# Designing a minibinder for DOPA 4,5-dioxygenase

The target is DOPA 4,5-dioxygenase from Abyssibacter: MIVQAASHPAWFHLHIYFDAQTQATARQLRQQILMEDWPLAYVGTLIPHAIGPHPRPMFELHAASAHLDAVCARLEARRGPHSVLIHPVQADEYAAHTRDARWLGPALALRLDRL

The starting minibinder is: KYIVKTVILPKSGAEIAVIYDSYDEEYYLSIEAEDGEVVFGYDPEDDDEFLEKDESDSLDEILEIARKAIEKYLPNDTDYESLYKKLKDEMDEQ

Predicted structure:
Amino acid sequence: MIVQAASHPAWFHLHIYFDAQTQATARQLRQQILMEDWPLAYVGTLIPHAIGPHPRPMFELHAASAHLDAVCARLEARRGPHSVLIHPVQADEYAAHTRDARWLGPALALRLDRL
Amino acid sequence: KYIVKTVILPKSGAEIAVIYDSYDEEYYLSIEAEDGEVVFGYDPEDDDEFLEKDESDSLDEILEIARKAIEKYLPNDTDYESLYKKLKDEMDEQ
């Protein structure tokens, strides 16, 4: 039996979903994130299409593990109608998007076959 | 799997994103103006207002759509050659 130390992911991706009716509020949220200089390594552009596993338009954020709680707290206060997927970056992408994922707001049915 | 490559236009500050979705084998285009006023891209309810189309299976076609949009809406950004080559090279690297 091999005993190994638990490890945790160094990075998390967060996906903020929108649709045609909420695209303007998603844009406003993204601008607030940029203007307030949230502790993120990356703030993605709005992607107005379903792509990959994402069933709705979205934009994404990259947060180091140390900043995740602060980013999530800000999102809970500011996200409005937008569901947010939070997942670790890890080799097992299926587990990252299922077992290890968190949601703020209503969870969406991801297109898991497109991972 | 998908890939997103973004460049910032030097005069306007607009963001040009080219997205490739390997499952659908399609490219998408998104242009967001500085200050978040306008996003040019596909919108099934309003798509022809800003771009004639924002998706194609041809990278060259998507980049030509971007050129036309920049010429029409962001005319101070005139050096497409460097931008075009950079995006094309980065997308071909995958």

All structures and binding effects here are computed predictions, not experimental measurements.

## Step 1

Do the binder replacements Asp24Glu and Tyr28Ala impair predicted binding?

Yes, severely. In the starting design, Asp24 forms a salt bridge with target Arg114, and Tyr28 rests against target His49 and Ile51. The variant cannot be placed reliably. Losing the aromatic ring is a plausible cause, though neither replacement is tested alone.

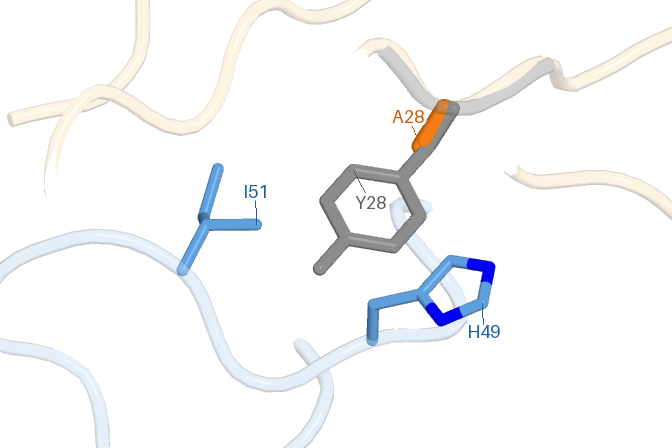
Tyr28Ala overlaid on the earlier pose, with the old side chain gray, the new one orange, and target His49 and Ile51 blue. Only one of the repeated predictions is pictured each time, with dashes for its possible hydrogen bonds; the discussion ignores those that don't recur across predictions.

## Step 2

Do Tyr28Gln and Val39Trp raise predicted binding?

They don't; they lower it sharply. Glutamine removes the same ring, while tryptophan adds bulk where Val39 only grazes target Gln23 and Arg27. Again, no dependable binding arrangement emerges.

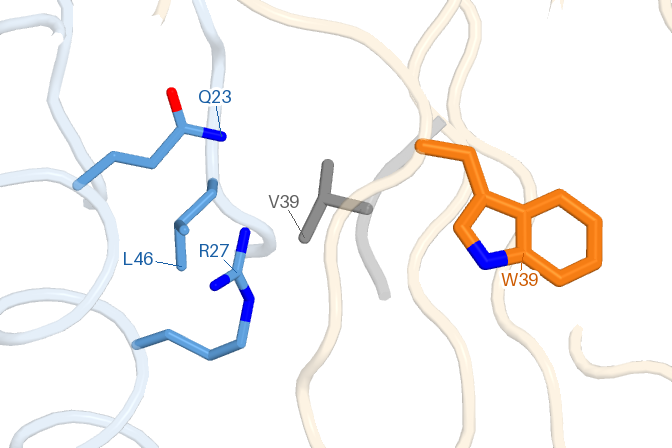
Val39Trp overlaid on the earlier pose, near target Gln23, Arg27 and Leu46.

## Step 3

Is the Tyr23Trp, Ser30Glu variant a weaker or stronger partner for the target?

Stronger, by prediction, and it becomes the parent sequence. In a binder loop, Tyr23 touches only target Arg114. The larger tryptophan also covers target Ile51, Gly52 and Pro53, and hydrogen-bonds to the Arg114 backbone.

On the binder's third strand, Glu30 trades serine's hydrogen bond to the target Leu46 backbone for a salt bridge with target Arg27. The binder shifts, and either replacement could account for the gain.

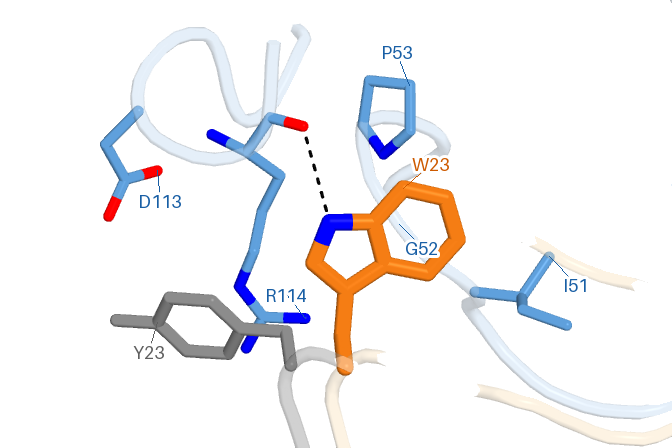
Tyr23Trp beside target Ile51, Gly52, Pro53 and Arg114.

## Step 4

Do Gly13Lys, Trp23Tyr and Glu30Asp impair modelled binding?

Yes, greatly. Tyr23 keeps only the contact with target Arg114, and Asp30 leaves target Arg27 for Pro48 and His49 as the binder moves. Position 13 makes no lasting contact either way. The smaller ring's reduced reach may explain part of the loss.

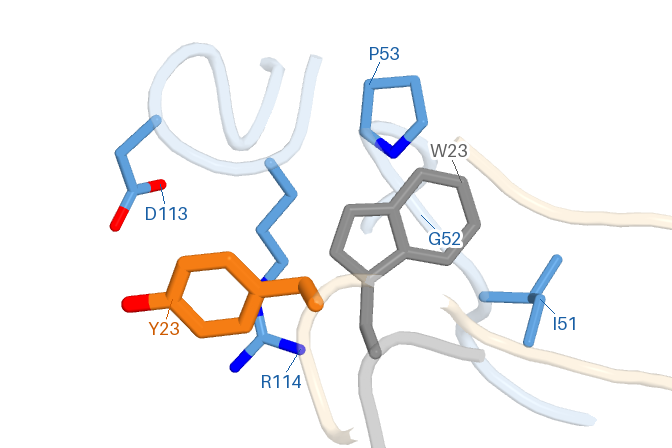
Trp23Tyr with target Ile51, Gly52, Pro53 and Arg114.

## Step 5

Are Glu32Leu and Leu74Phe expected to raise binding?

They aren't; predicted binding falls steeply. Glu32, on the third strand, forms salt bridges with target Arg27 and Arg30 and a hydrogen bond with target Gln31. Leucine can do neither, which suggests a poor match for this charged helix. Position 74 has no steady contact before or after.

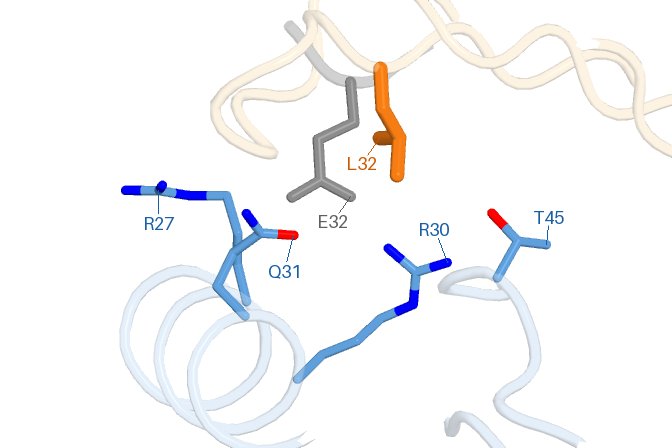
Glu32Leu near target Arg27, Arg30, Gln31 and Thr45.

## Step 6

Do Trp23Asn, Asp54Gly and Lys68Glu make a weaker or stronger partner?

Much weaker, the prediction says, with no trustworthy placement. Asparagine lacks the broad surface that tryptophan lays over target Ile51 to Pro53, and glycine removes the side chain of Asp54, a hydrogen-bond partner of target His49. The binder's helical Lys68 has no stable contact to lose.

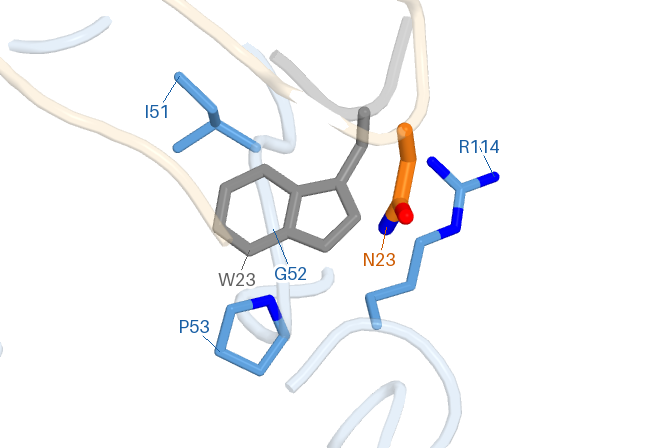
Trp23Asn with target Ile51, Gly52, Pro53 and Arg114.

## Step 7

Do Leu29Gln, Gly36Pro and Val38Tyr impair predicted binding?

Yes, heavily. Val38 leans on target Arg27, while Leu29 and Gly36 skim target Pro48 and Arg27, respectively. None of the replacements holds a contact, and in the shifted binder Trp23 and Tyr28 lose target Ile51. Proline may distort a loop that suits flexible glycine.

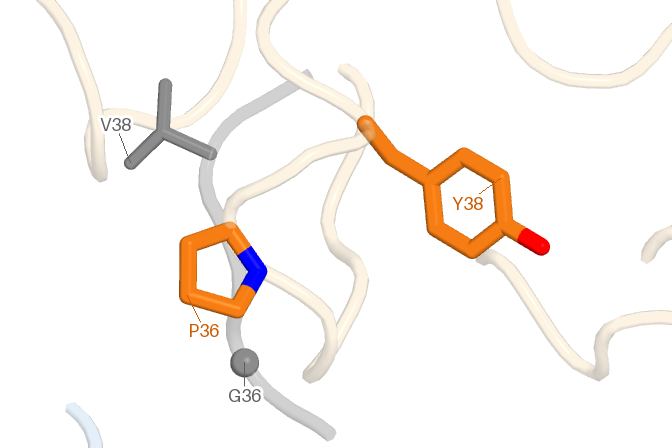
Val38Tyr and Gly36Pro, with the old binder overlaid on the new pose and no target residue close enough to draw.

## Step 8

Do Glu30Asp, Glu34Asp and Leu83Tyr raise computed binding?

They do, and all three enter the parent sequence. The shorter Asp30 keeps the salt bridge to target Arg27 but gives up target Leu46. Asp34 loses a faint touch with target Gln31, and position 83, in the binder's second helix, makes no steady contact either way. These contacts don't explain the gain.

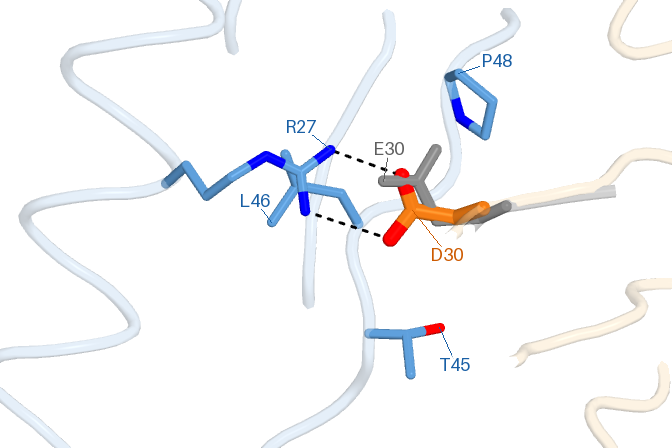
Glu30Asp near target Arg27, Thr45, Leu46 and Pro48.

## Step 9

Is the Asp21Glu, Trp23Tyr variant a weaker or stronger partner?

Far weaker, as modelled. Glu21, on the second strand, adds a hydrogen bond to the target Gly52 backbone and a salt bridge with target Arg114. But Tyr23 gives up target Ile51 to Pro53, the binder moves, and Asp30 loses its bridge to target Arg27. The new polar contacts apparently cannot compensate.

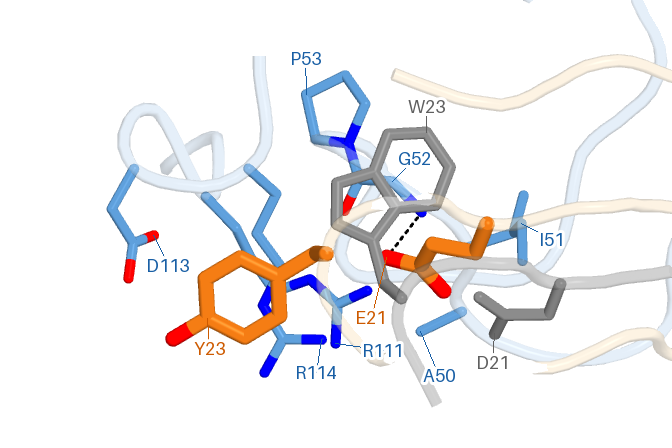
Trp23Tyr and Asp21Glu near target Ile51, Gly52, Pro53 and Arg114.

## Step 10

Are Trp23Tyr, Glu55Lys and Met91Ile predicted to impair binding?

Yes, drastically, and the binder's placement becomes uncertain. Besides the smaller ring at position 23, the variant reverses the charge of Glu55, a loop residue lying against target His49. Met91 has no regular contact, so the other two changes are likelier causes.

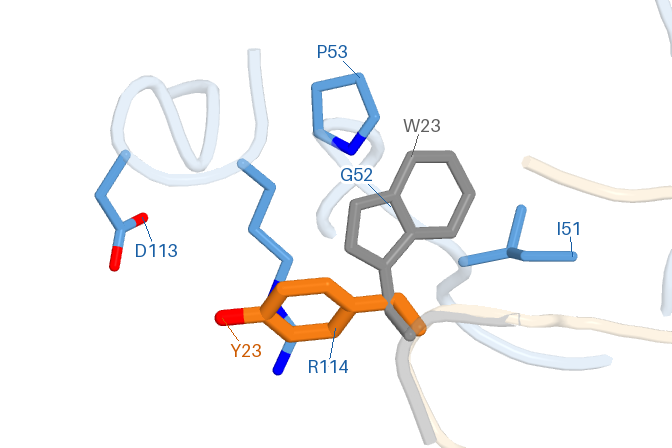
Trp23Tyr overlaid on the earlier pose, with target Ile51, Gly52, Pro53 and Arg114.

## Step 11

Do Trp23Phe, Glu32Leu and Phe40Ala raise modelled binding?

They don't; it drops a long way. Phe23 reaches only target Arg114 and lacks tryptophan's hydrogen-bonding ring nitrogen. Leu32 abandons the target helix for target Leu46 as the binder shifts, while position 40 stays unengaged. Hydrophobic character alone seems insufficient at 23 or 32.

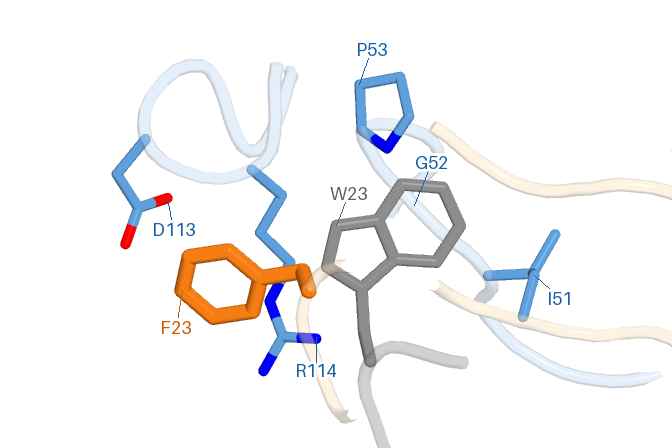
Trp23Phe with target Ile51, Gly52, Pro53 and Arg114.

## Step 12

Do Lys1Gly, Glu32Leu and Glu55Lys give a weaker or stronger partner?

A much weaker one, by prediction. Leu32 forfeits the bridges to target Arg27 and Arg30, Lys55 loses target His49, and Gly1 gains only a glancing contact with target Glu93. The binder shifts, and its Glu15 also loses a bridge to target Arg30. Retaining Trp23 is evidently not enough.

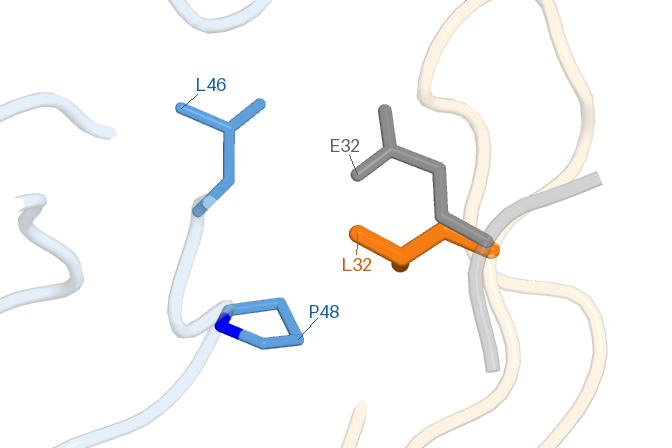
Glu32Leu near target Leu46 and Pro48, with the old binder overlaid on the new pose.

## Step 13

Do Asp21Glu and Val38Ile impair computed binding?

Yes, by a wide margin. Position 21 still touches target Ile51, and Ile38 just brushes target Gln23. Yet the binder moves, breaking the bridge from its Glu15 to target Arg30 and separating its Tyr2 from target Ile47. The local contacts don't reveal why such conservative replacements cost so much.

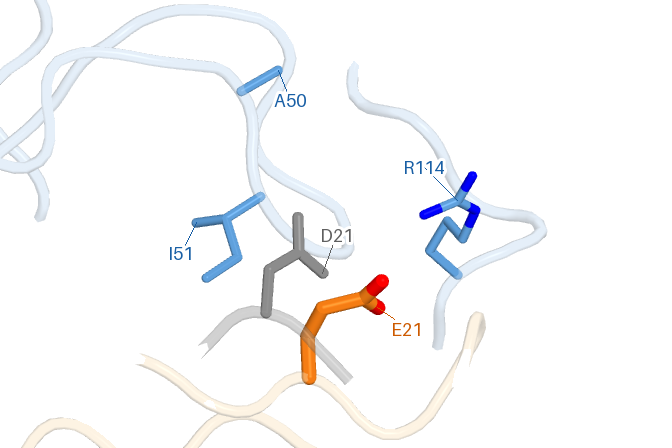
Asp21Glu near target Ala50, Ile51 and Arg114.

## Step 14

Do Tyr2Asn, Tyr28Phe and Ala33Leu raise predicted binding?

They don't; they lower it. Tyr2, on the first strand, nestles against target Ile47, Ile51, Met58 and Glu60, hydrogen-bonding to the last. Asn2 retains only Ile51. Phe28 keeps target His49 and Ile51 and adds Ile47 and Pro48, while position 33 remains unengaged. The loss at position 2 probably outweighs any benefit at 28.

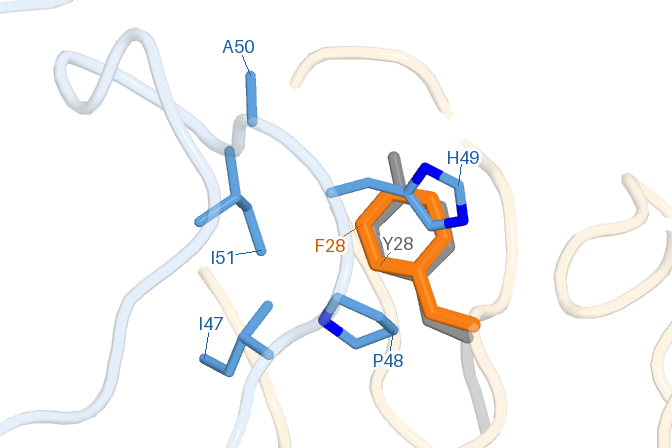
Tyr28Phe with target Ile47, Pro48, His49 and Ile51.

## Step 15

Is the Val4Ile, Ala33Gly, Asp54Ser variant a weaker or stronger partner?

Far weaker, the prediction suggests. Ile4 meets target Ile47 more fully than valine does, but Ser54 loses aspartate's hydrogen bond to target His49. Gly33 makes no steady contact but may loosen the backbone. Elsewhere, binder Trp23 and Tyr28 lose target Ile51, so the disturbance extends beyond the replaced residues.

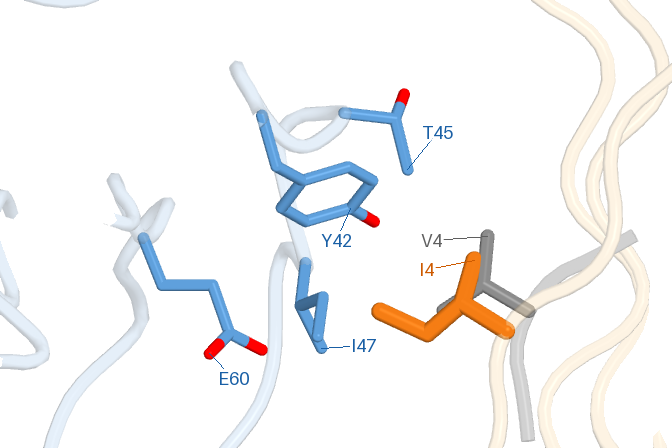
Val4Ile near target Tyr42, Thr45, Ile47 and Glu60.

## Step 16

Do Tyr2Arg, Ile19Arg and Asp30Met impair modelled binding?

Yes, severely, leaving no convincing complex. Tyr2 and Ile19 both contact target Ile47, a nonpolar surface likely to suit arginine poorly. Methionine, meanwhile, cannot reproduce Asp30's salt bridge with target Arg27.

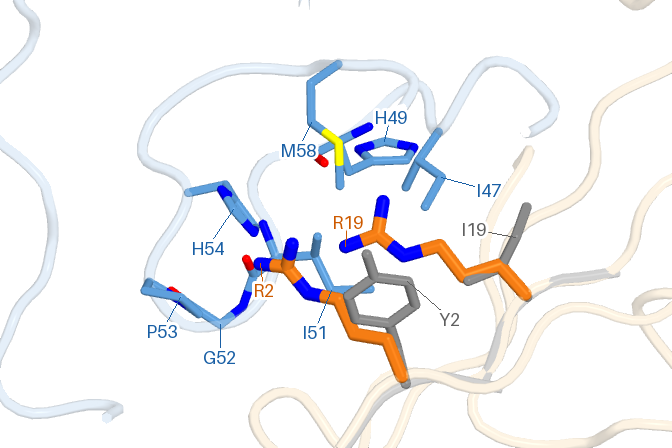
Tyr2Arg and Ile19Arg overlaid on the earlier pose, near target Ile47, Ile51 and Met58.

## Step 17

Are Trp23Tyr and Glu32Leu expected to raise binding?

They aren't; predicted binding is far lower. Tyr23 again touches only target Arg114, and Leu32 exchanges its predecessor's salt bridges for contact with target Leu46 and Pro48. The binder shifts, plausibly because it loses its hold on both the target's loop and its helix.

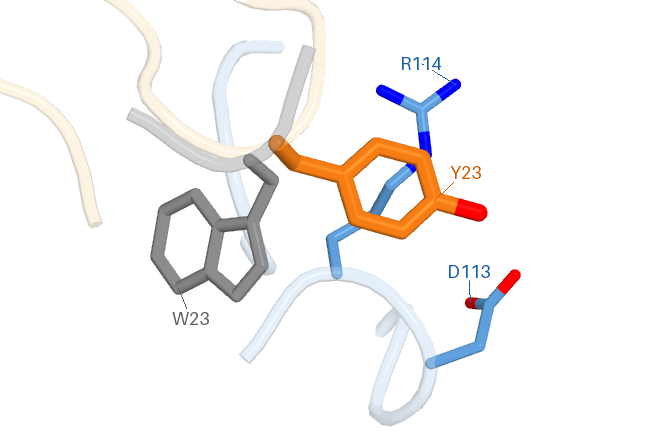
Trp23Tyr near target Asp113 and Arg114, with the old binder overlaid on the new pose.

## What this target wants

The best design comes from step 8 and carries Tyr23Trp, Ser30Asp, Glu34Asp and Leu83Tyr. It is predicted to bind far better than the starting design, with a confidently modelled interface.

Its sequence is: KYIVKTVILPKSGAEIAVIYDSWDEEYYLDIEADDGEVVFGYDPEDDDEFLEKDESDSLDEILEIARKAIEKYLPNDTDYESYYKKLKDEMDEQ

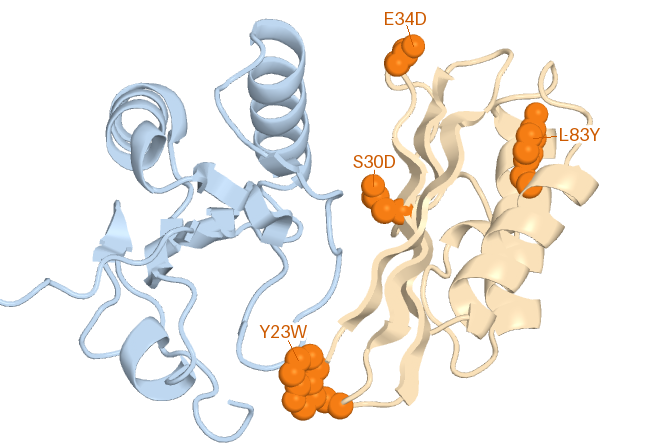
The final complex, with the target pale blue, the binder pale orange, and side chains that differ from the start as orange spheres.

Because every step combines replacements, preferences at single positions are inferences. The predictions favor aromatic side chains around the target loop from Ile47 to Pro53: tyrosine at binder position 2, a ring at 28, and tryptophan at 23, which spans that loop and target Arg114. Binder Ile19 adds nonpolar support.

They also favor acidic binder residues: Glu15, Asp30 and Glu32 facing target Arg27 and Arg30, Asp24 facing target Arg114, and Asp54 and Glu55 beside target His49. Glutamate also serves at 30, whereas both variants with glutamate at 21 fare poorly. The changes to avoid, on these predictions, are smaller residues at 23, leucine at 32, loss of the rings at 2 and 28, and positive charge against the target's nonpolar patch.